The binder covers a surface made mostly of loops on a thioredoxin-like negative regulator of GroEL from Burkholderiales. Exposed aromatic and aliphatic side chains lie there beside several acidic ones. Our binder is an antibody Fv, numbered sequentially along each chain. Every structure and binding outcome here is a computer prediction, with nothing measured in the lab.

Target sequence: MSAVLDLYCLCAEWCGTCREVRPTLEGLAAADAGLRLQWVDIEDEAERVGDLDIETFPTLLLAQGEQVLFFGPSLPQEAALRQLVLRAQEGRALQGAEPQAQALLQRLRG

Starting antibody: VH: DVQLQESGPGLVKPSQSLSLTCTVTGYSSTKRIILNWIRQFPGNELEWMGYISYRGRTNYNPSLKSRISITRDTSKNQFFLQLNPVTTEDTATYYCARRPADIYDSHYWGQGTLVTVSA VL: DIKMTQSPSLMSASPGEKVTMTCSASSSIVIVYWYQQKPRSSPKPWIYLNSFLYSGVPARFSGSGSGTSYSLTISSMEAEDAATYYCQQTGNGVTTFGAGTKLEIK

A model of the two together, with the target as the first chain:
Amino acid sequence: MSAVLDLYCLCAEWCGTCREVRPTLEGLAAADAGLRLQWVDIEDEAERVGDLDIETFPTLLLAQGEQVLFFGPSLPQEAALRQLVLRAQEGRALQGAEPQAQALLQRLRG
Amino acid sequence: DVQLQESGPGLVKPSQSLSLTCTVTGYSSTKRIILNWIRQFPGNELEWMGYISYRGRTNYNPSLKSRISITRDTSKNQFFLQLNPVTTEDTATYYCARRPADIYDSHYWGQGTLVTVSA
Amino acid sequence: DIKMTQSPSLMSASPGEKVTMTCSASSSIVIVYWYQQKPRSSPKPWIYLNSFLYSGVPARFSGSGSGTSYSLTISSMEAEDAATYYCQQTGNGVTTFGAGTKLEIK
Repeated sequence: MSAVLDLYCLCAEWCGTCREVRPTLEGLAAADAGLRLQWVDIEDEAERVGDLDIETFPTLLLAQGEQVLFFGPSLPQEAALRQLVLRAQEGRALQGAEPQAQALLQRLRG
Repeated sequence: DVQLQESGPGLVKPSQSLSLTCTVTGYSSTKRIILNWIRQFPGNELEWMGYISYRGRTNYNPSLKSRISITRDTSKNQFFLQLNPVTTEDTATYYCARRPADIYDSHYWGQGTLVTVSA
Repeated sequence: DIKMTQSPSLMSASPGEKVTMTCSASSSIVIVYWYQQKPRSSPKPWIYLNSFLYSGVPARFSGSGSGTSYSLTISSMEAEDAATYYCQQTGNGVTTFGAGTKLEIK
């Protein structure tokens, strides 16, 4: 448990799929002490999100400490979310570790 | 039902400006859609031109960035494409296409409008 | 930009044959969309989220894939399936399309 995976779910209140996926993510985090869920409403948290446009919801940022492991839209099905988490917990950068995602992580952490 | 309707001139002369309008009906708020402009050349190649997001931000294909402007009028549910200047290589069928930000919502394309650029 | 490479560019199939076409991404992506286009018509949304069929799409169609490799499969070719199929991705904020696979009936 020394390397906690942070999962930031970037979503909006008006997005029906976001509301549906939230219990799935909460369940994954409740079952895995190495996974920490942080829900980010892009309208309520606009300063933390910054100038970055989130094209599609849900969009996830997965990180260990200061390292972005995944940033991008996610398939909302539980099996897909579970596999993404498992692969990220291996500690390899999977996708989306560009400077804009790194900058977003710094805003979300600070 | 959501519908998209492209309108504008079908013929434009080289070095002039191409201006198209996309009108969205059956939806009361443009704040929650991403409106894309896509064109299809006579050889059937599809090219994404750019979008305007639900936050009003634009993102353009780098190859068009110096010539393209996408804007909107939310009071009329209208979206606008301007491409200036044009050449004969800009002859294409132009589509507006809606992508809702919610990943499960439907994508819709307009029927397209042919724009011919010739002297 | 992520380049999408469709293969083959042209193929033919007899009625009843299984058809598989592929779309390869130049780097790993998560979500691919597929469109069907017939002559003189706009592209029609066909498959979304890699494997979900849009309303009205026959059940003989399926989509699959992950990472850099995605495919569209028709379990049993029908004449009406003759069309050009395009894949699309929107990763990194830039949308790119494949060049298309033209499917003809034998």

At the start, the heavy chain lies over the target's Trp14 to Thr17 and Gly50 to Pro58, while the light chain reaches its Phe70, Pro73 and Leu75. Each mutant is compared with the parent sequence, the best design so far. Residues without a chain label belong to the target.

Q: Is there any binding benefit from heavy-chain R57G/A101K?

A: None; it is predicted to be a large liability. In the parent sequence, heavy-chain Arg57 forms salt bridges with the target's Asp51 and Asp53, and heavy-chain Ala101 lies against Trp14 and Phe57. Glycine gives up the charge pairing, and lysine brings a long, charged side chain to an aromatic patch. Either could hurt, but the mutant cannot be placed reliably on the target. We keep the parent sequence.

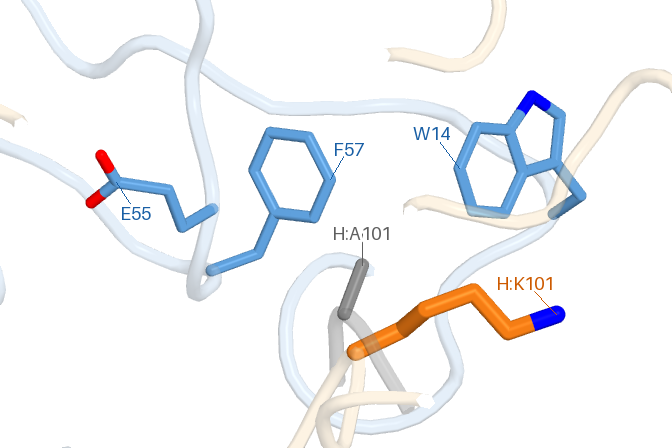
Heavy-chain A101K near the target's Trp14, Glu55 and Phe57, with the old side chain gray, the new one orange and target residues blue. Only one of the repeated predictions is pictured each time, with dashes for its possible hydrogen bonds; only those that persist from model to model count as bonds in the text.

Q: What binding outcome do we expect from heavy-chain R32Y/I34F?

A: Likely a large improvement. Heavy-chain Arg32 packs only against the target's Trp14, whereas tyrosine also reaches Ala12, Ile42, Glu43 and Phe57 and hydrogen-bonds to Glu43. At heavy-chain 34, phenylalanine extends isoleucine's contact with Glu55 to Asp53 and Ile54. The two rings probably fill this surface better, even though heavy-chain Tyr54 gives up some packing. We cannot divide the credit, and both mutations enter the parent sequence.

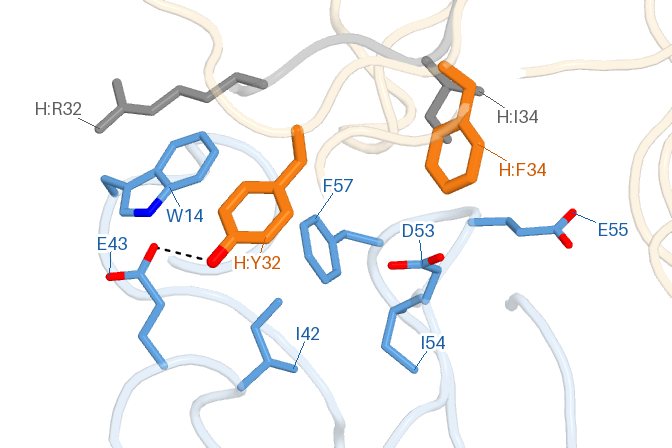
Heavy-chain R32Y/I34F with the target's Trp14, Ile42, Glu43, Asp53 to Glu55 and Phe57.

Q: Would heavy-chain A101L compromise the hold on the target?

A: Yes, the predicted hold weakens. Leucine keeps alanine's backbone hydrogen bond to the target's Phe57 and adds packing on Glu55. However, heavy-chain Tyr32 loses Ile42 and Phe57, and heavy-chain Lys31 loses Trp14. In these surroundings the extra bulk may displace useful neighbors, so alanine stays.

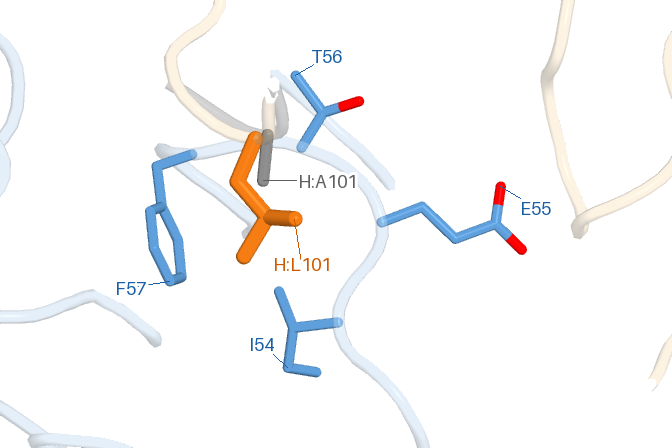
Heavy-chain A101L beside the target's Ile54 to Phe57.

Q: Does heavy-chain Y51H bring any binding benefit?

A: Yes, a predicted benefit. Tyrosine packs against the target's Glu55 and hydrogen-bonds to it, while histidine makes no lasting contact. Glu55 gains a hydrogen bond from the backbone of light-chain Gly93 instead. Perhaps the smaller ring lets the glutamate settle more comfortably, so a lost hydrogen bond need not be a net loss. The mutation joins the parent sequence.

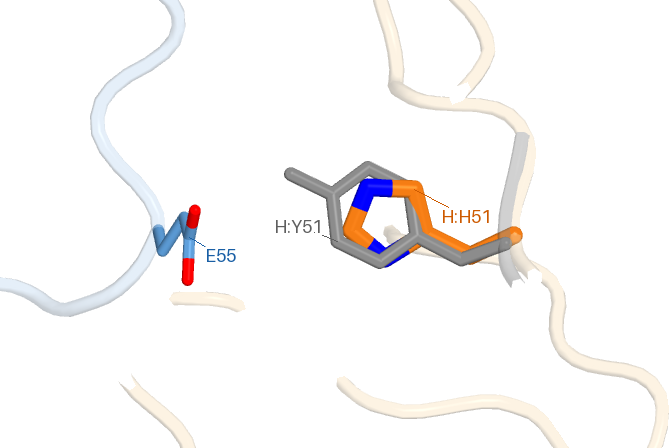
Heavy-chain Y51H and the target's Glu55.

Q: How should light-chain G91Q bind relative to the parent sequence?

A: Likely about the same. Glycine only grazes the target's Glu55, and glutamine only grazes Gln95. Neither seems close enough to contribute much, and the parent sequence stands.

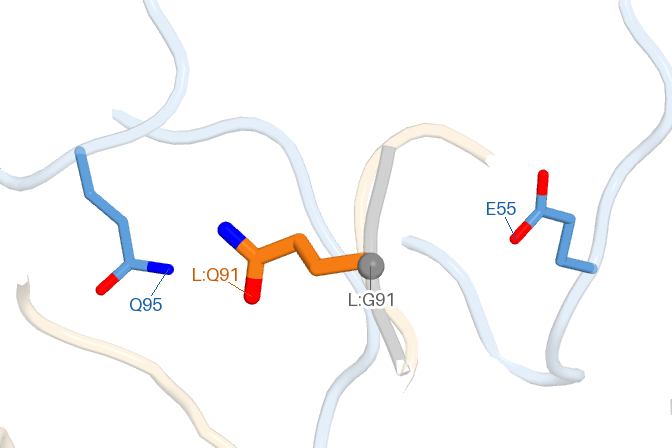
Light-chain G91Q with the target's Glu55 and Gln95.

Q: Would heavy-chain I103N with light-chain V30I/G91Q loosen the binder's hold?

A: Unlikely; the hold is predicted to tighten. Heavy-chain Ile103 packs on the target's Thr17, Thr56, Phe57 and Pro76 and shares a backbone hydrogen bond with Phe57, whereas asparagine merely brushes the two threonines. Light-chain Ile30 keeps valine's contact with Phe70 and adds Gln95, while light-chain Gln91 stays peripheral.

Elsewhere, heavy-chain Arg55, Ala101 and Tyr104 gain packing on Asp53, Glu55 and Gly16, respectively. The binder may be seating itself better, though this mutant cannot tell us which mutation is responsible. All three are carried forward.

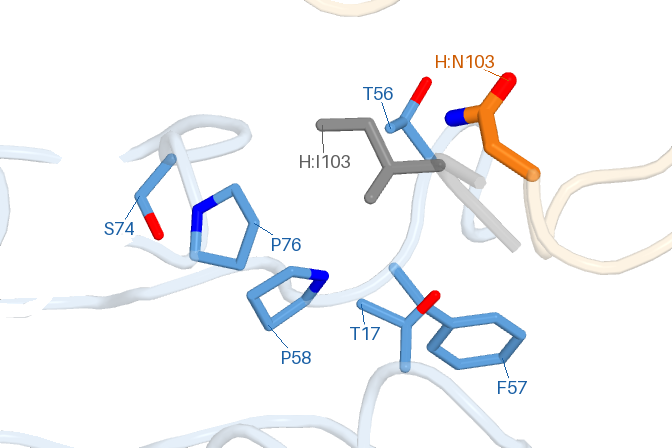
Heavy-chain I103N among the target's Thr17, Thr56, Phe57 and Pro76.

Q: Is any binding gained from heavy-chain H51Y/N103I?

A: None; the pair is a predicted liability. Tyrosine recovers its hydrogen bond to the target's Glu55, and isoleucine recovers its backbone bond to Phe57 and much of its packing. Yet heavy-chain Arg55 stops packing on Asp51 and Asp53, and heavy-chain Ala101 on Glu55. Local gains apparently come at the expense of the wider fit, so we retain the parent sequence.

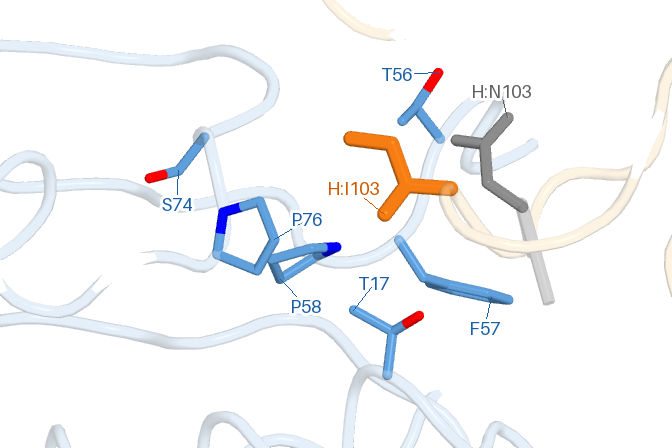
Heavy-chain N103I with the target's Thr17, Thr56, Phe57 and Pro76.

Q: What is the expected binding outcome of heavy-chain Y54W?

A: Likely impaired. Tyrosine rests on the target's Asp53 and hydrogen-bonds to the backbone of Ile54. Tryptophan loses that bond and hardly reaches Asp53, and heavy-chain Tyr32 loses its bond to Glu43. The site seems to suit tyrosine's particular reach and hydroxyl group, and we keep it.

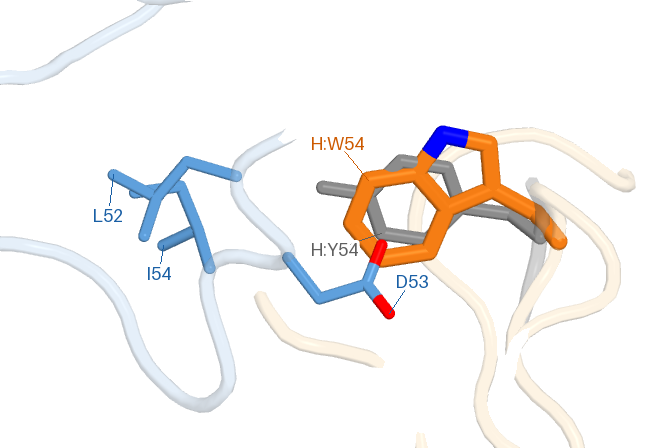
Heavy-chain Y54W beside the target's Leu52, Asp53 and Ile54.

Q: Would heavy-chain A101L with light-chain N92R compromise the hold?

A: Unlikely; the predicted hold stays about the same. Leucine spreads across the target's Ile54 to Phe57, exchanging the backbone bond to Phe57 for one to Thr56. Arginine forms a salt bridge with Glu98, which asparagine scarcely meets. Against this, heavy-chain Lys31 loses its salt bridge with Glu43, and heavy-chain Tyr32 and Phe34 each lose some packing. The trades may cancel, and neither mutation is adopted.

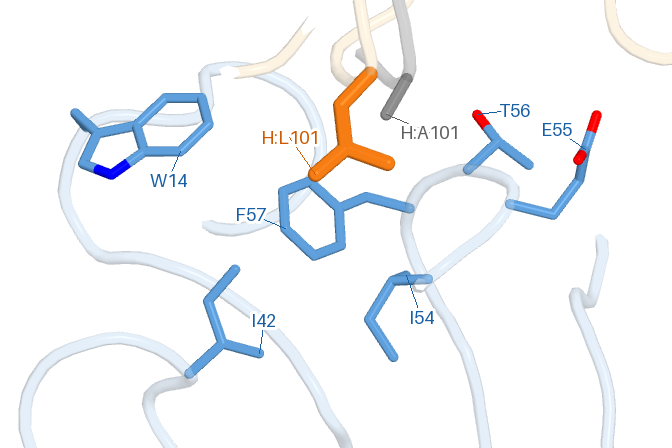
Heavy-chain A101L with the target's Trp14, Ile42 and Ile54 to Phe57.

Q: Do we get any binding benefit from heavy-chain F34L?

A: None; the predicted cost is large. Phenylalanine spans the target's Asp53, Ile54 and Glu55, but leucine reaches only Glu55, as the original isoleucine did. Heavy-chain Tyr32 also loses Ile42, Phe57 and its hydrogen bond to Glu43. This suggests that the flat ring both covers the target loop and supports its aromatic neighbor. Phenylalanine stays.

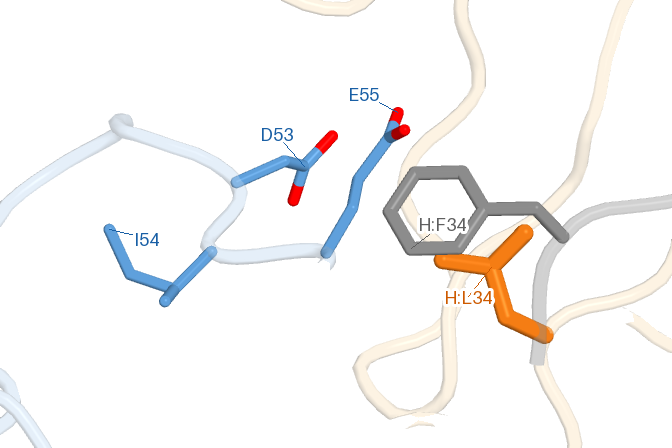
Heavy-chain F34L against the target's Asp53, Ile54 and Glu55.

Q: How do we expect light-chain I31L/N92R to compare with the parent sequence?

A: Binding is likely comparable. Leucine adds the target's Thr56 and Leu75 to isoleucine's contact with Pro73, and arginine again pairs with Glu98. The contacts do not explain why nothing is gained, although an exposed salt bridge is often worth little because water competes for both charges. The parent sequence is unchanged.

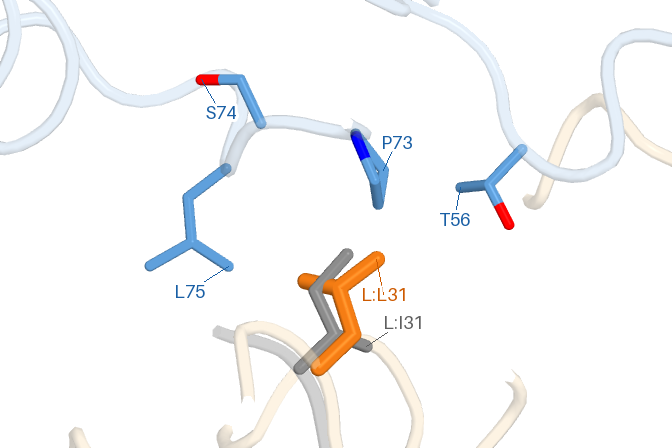
Light-chain I31L near the target's Thr56, Pro73 and Leu75.

Q: Would heavy-chain A101L alone compromise the hold of the current parent sequence?

A: Unlikely; the hold probably stays the same. Leucine again covers the target's Ile54 to Phe57 and moves the backbone bond to Thr56, while heavy-chain Lys31, Tyr32 and Phe34 lose contacts. The result matches the version with light-chain N92R, so that arginine seems to add little. Leucine's earlier penalty is absent, perhaps because heavy-chain 103 is now asparagine, which here hydrogen-bonds to Thr56. With no gain, we keep alanine.

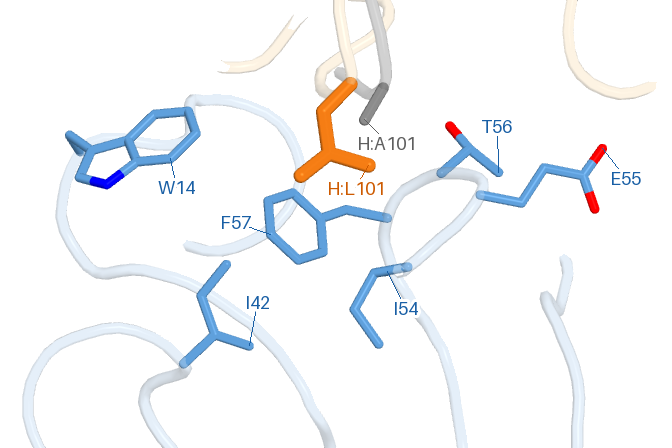
Heavy-chain A101L among the target's Trp14, Ile42 and Ile54 to Phe57.

Q: Is there any binding benefit in heavy-chain Y32H/F34Y?

A: None; this is predicted to be a severe liability. Histidine keeps the target's Trp14 and Ile42 and the hydrogen bond to Glu43, but no longer reaches Phe57. Tyrosine at heavy-chain 34 keeps Ile54 and Glu55 but loses Asp53. Both rings are more polar than those they replace, which may suit a close-packed site poorly. We cannot assign the damage to either, and both are dropped.

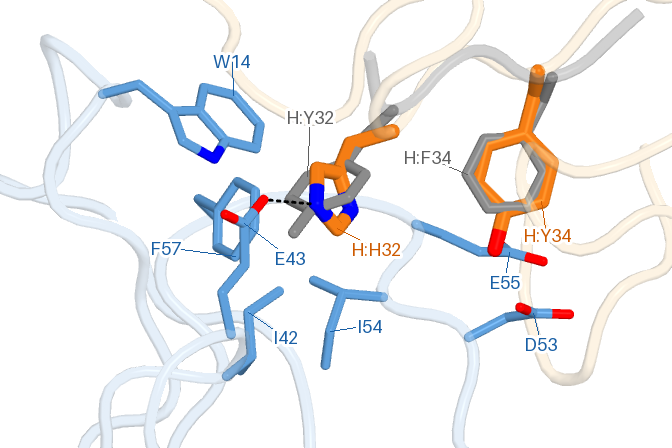
Heavy-chain Y32H/F34Y with the target's Trp14, Ile42, Glu43, Asp53 to Glu55 and Phe57.

Q: What binding outcome should we expect from light-chain S28G/F52A?

A: Likely one comparable to the parent sequence, which we keep. Serine and glycine both just skim the target's Gln95. Alanine gives up phenylalanine's packing on Pro76 and Gln77, while light-chain Leu49 picks up Leu75. This edge of the interface appears either to contribute little or to compensate easily.

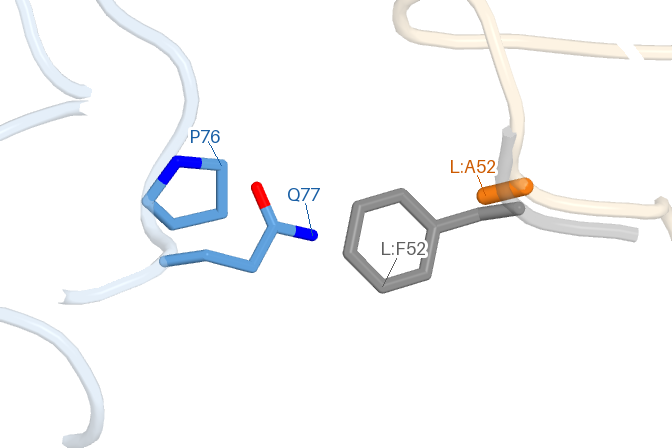
Light-chain F52A beside the target's Pro76 and Gln77.

Q: Would heavy-chain A101L/N103I with light-chain N92R weaken the hold?

A: Yes, the prediction is a weaker hold. Leucine packs on the target's Ile54, Thr56 and Phe57, arginine pairs with Glu98, and isoleucine packs only on Thr17. The same mutant with asparagine at heavy-chain 103 was neutral, which points to N103I as the cost in this setting. Leucine and isoleucine may compete for the space around Thr56 and Phe57. The parent sequence remains.

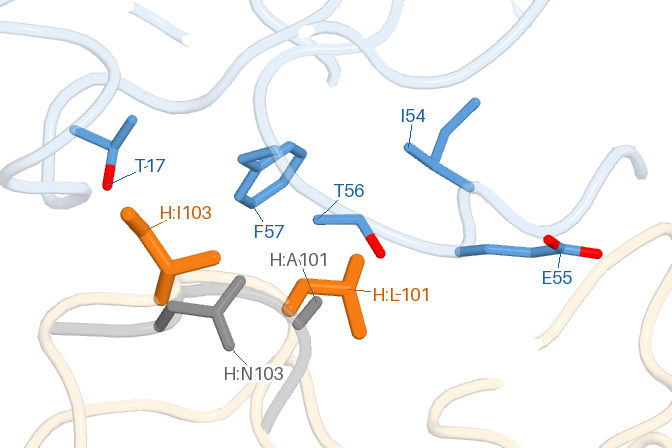
Heavy-chain A101L/N103I with the target's Thr17 and Ile54 to Phe57.

Q: Does binding benefit from heavy-chain Y54T/Y104T?

A: No, it is predicted to suffer. Threonine at heavy-chain 54 loses both the packing on the target's Asp53 and the bond to the Ile54 backbone. At heavy-chain 104, tyrosine lies on Gly16 and Thr17 and hydrogen-bonds to Glu20, while threonine makes only glancing contact. Threonine has a hydroxyl too, but probably lacks the reach. The two costs cannot be separated, and both tyrosines stay.

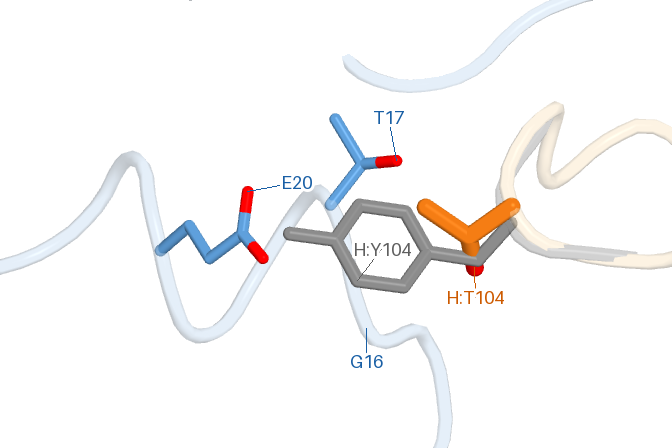
Heavy-chain Y104T near the target's Gly16, Thr17 and Glu20.

Q: What do we expect for binding with heavy-chain Y32L/R99K/Y104R?

A: Likely little change. Leucine keeps the target's Trp14 and Phe57 but loses Ile42 and Glu43, and lysine loses arginine's hydrogen bond to the Glu55 backbone. The new arginine at heavy-chain 104 preserves the packing on Gly16 and Thr17 and forms a salt bridge with Glu20. That charge pair may offset the losses, or the lost contacts may matter little. These mutations are not carried forward.

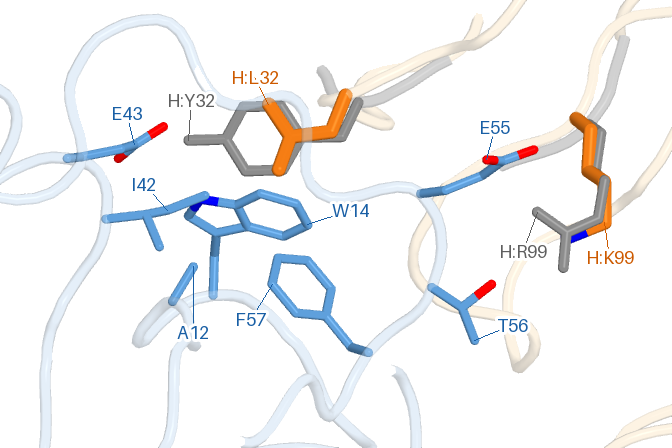
Heavy-chain Y32L/R99K with the target's Trp14, Ile42, Glu43, Glu55 and Phe57.

The best design overall carries heavy-chain R32Y/I34F/Y51H/I103N and light-chain V30I/G91Q. It has a confidently modelled interface and is predicted to bind far better than the starting antibody.

Final antibody: VH: DVQLQESGPGLVKPSQSLSLTCTVTGYSSTKYIFLNWIRQFPGNELEWMGHISYRGRTNYNPSLKSRISITRDTSKNQFFLQLNPVTTEDTATYYCARRPADNYDSHYWGQGTLVTVSA VL: DIKMTQSPSLMSASPGEKVTMTCSASSSIIIVYWYQQKPRSSPKPWIYLNSFLYSGVPARFSGSGSGTSYSLTISSMEAEDAATYYCQQTQNGVTTFGAGTKLEIK

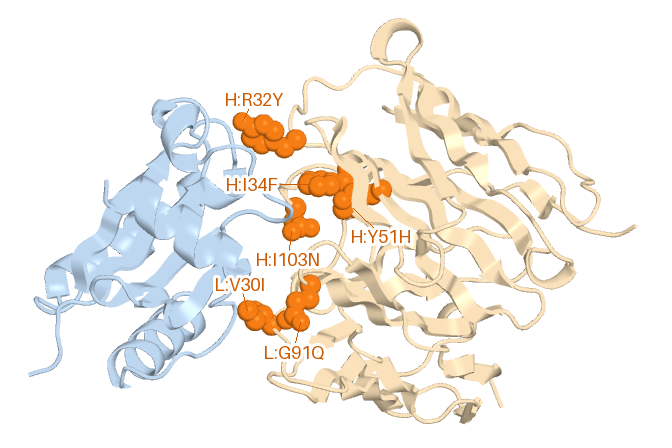
The whole final complex, with the target pale blue, the binder pale orange and side chains that differ from the start as orange spheres.

So what does this target want? The predictions favor close coverage of its Asp53 to Phe57 loop and the adjoining Trp14 patch. The clearest preferences are phenylalanine at heavy-chain 34, lying across the loop, and tyrosine at heavy-chain 54, bonding to its backbone. Heavy-chain 32 seems to suit a side chain that reaches both Trp14 and Phe57: tyrosine, or leucine in the one combination tried.

The favored design also presents heavy-chain Arg55 and Arg57 to the acidic stretch around Asp51 and Asp53, heavy-chain Asp102 to Gly16 and Thr17, and a long side chain at heavy-chain 104 to Glu20, though none was tested alone. Histidine at heavy-chain 51, alanine at 101 and asparagine at 103 are favored, possibly because they leave the loop room. The light-chain edge appears more tolerant.

The predictions argue against leucine at heavy-chain 34, tryptophan at 54, leucine at 101 together with isoleucine at 103, and the heavy-chain pairs R57G/A101K, Y32H/F34Y and Y54T/Y104T. Above all, they discourage adding a contact that costs neighboring residues their fit.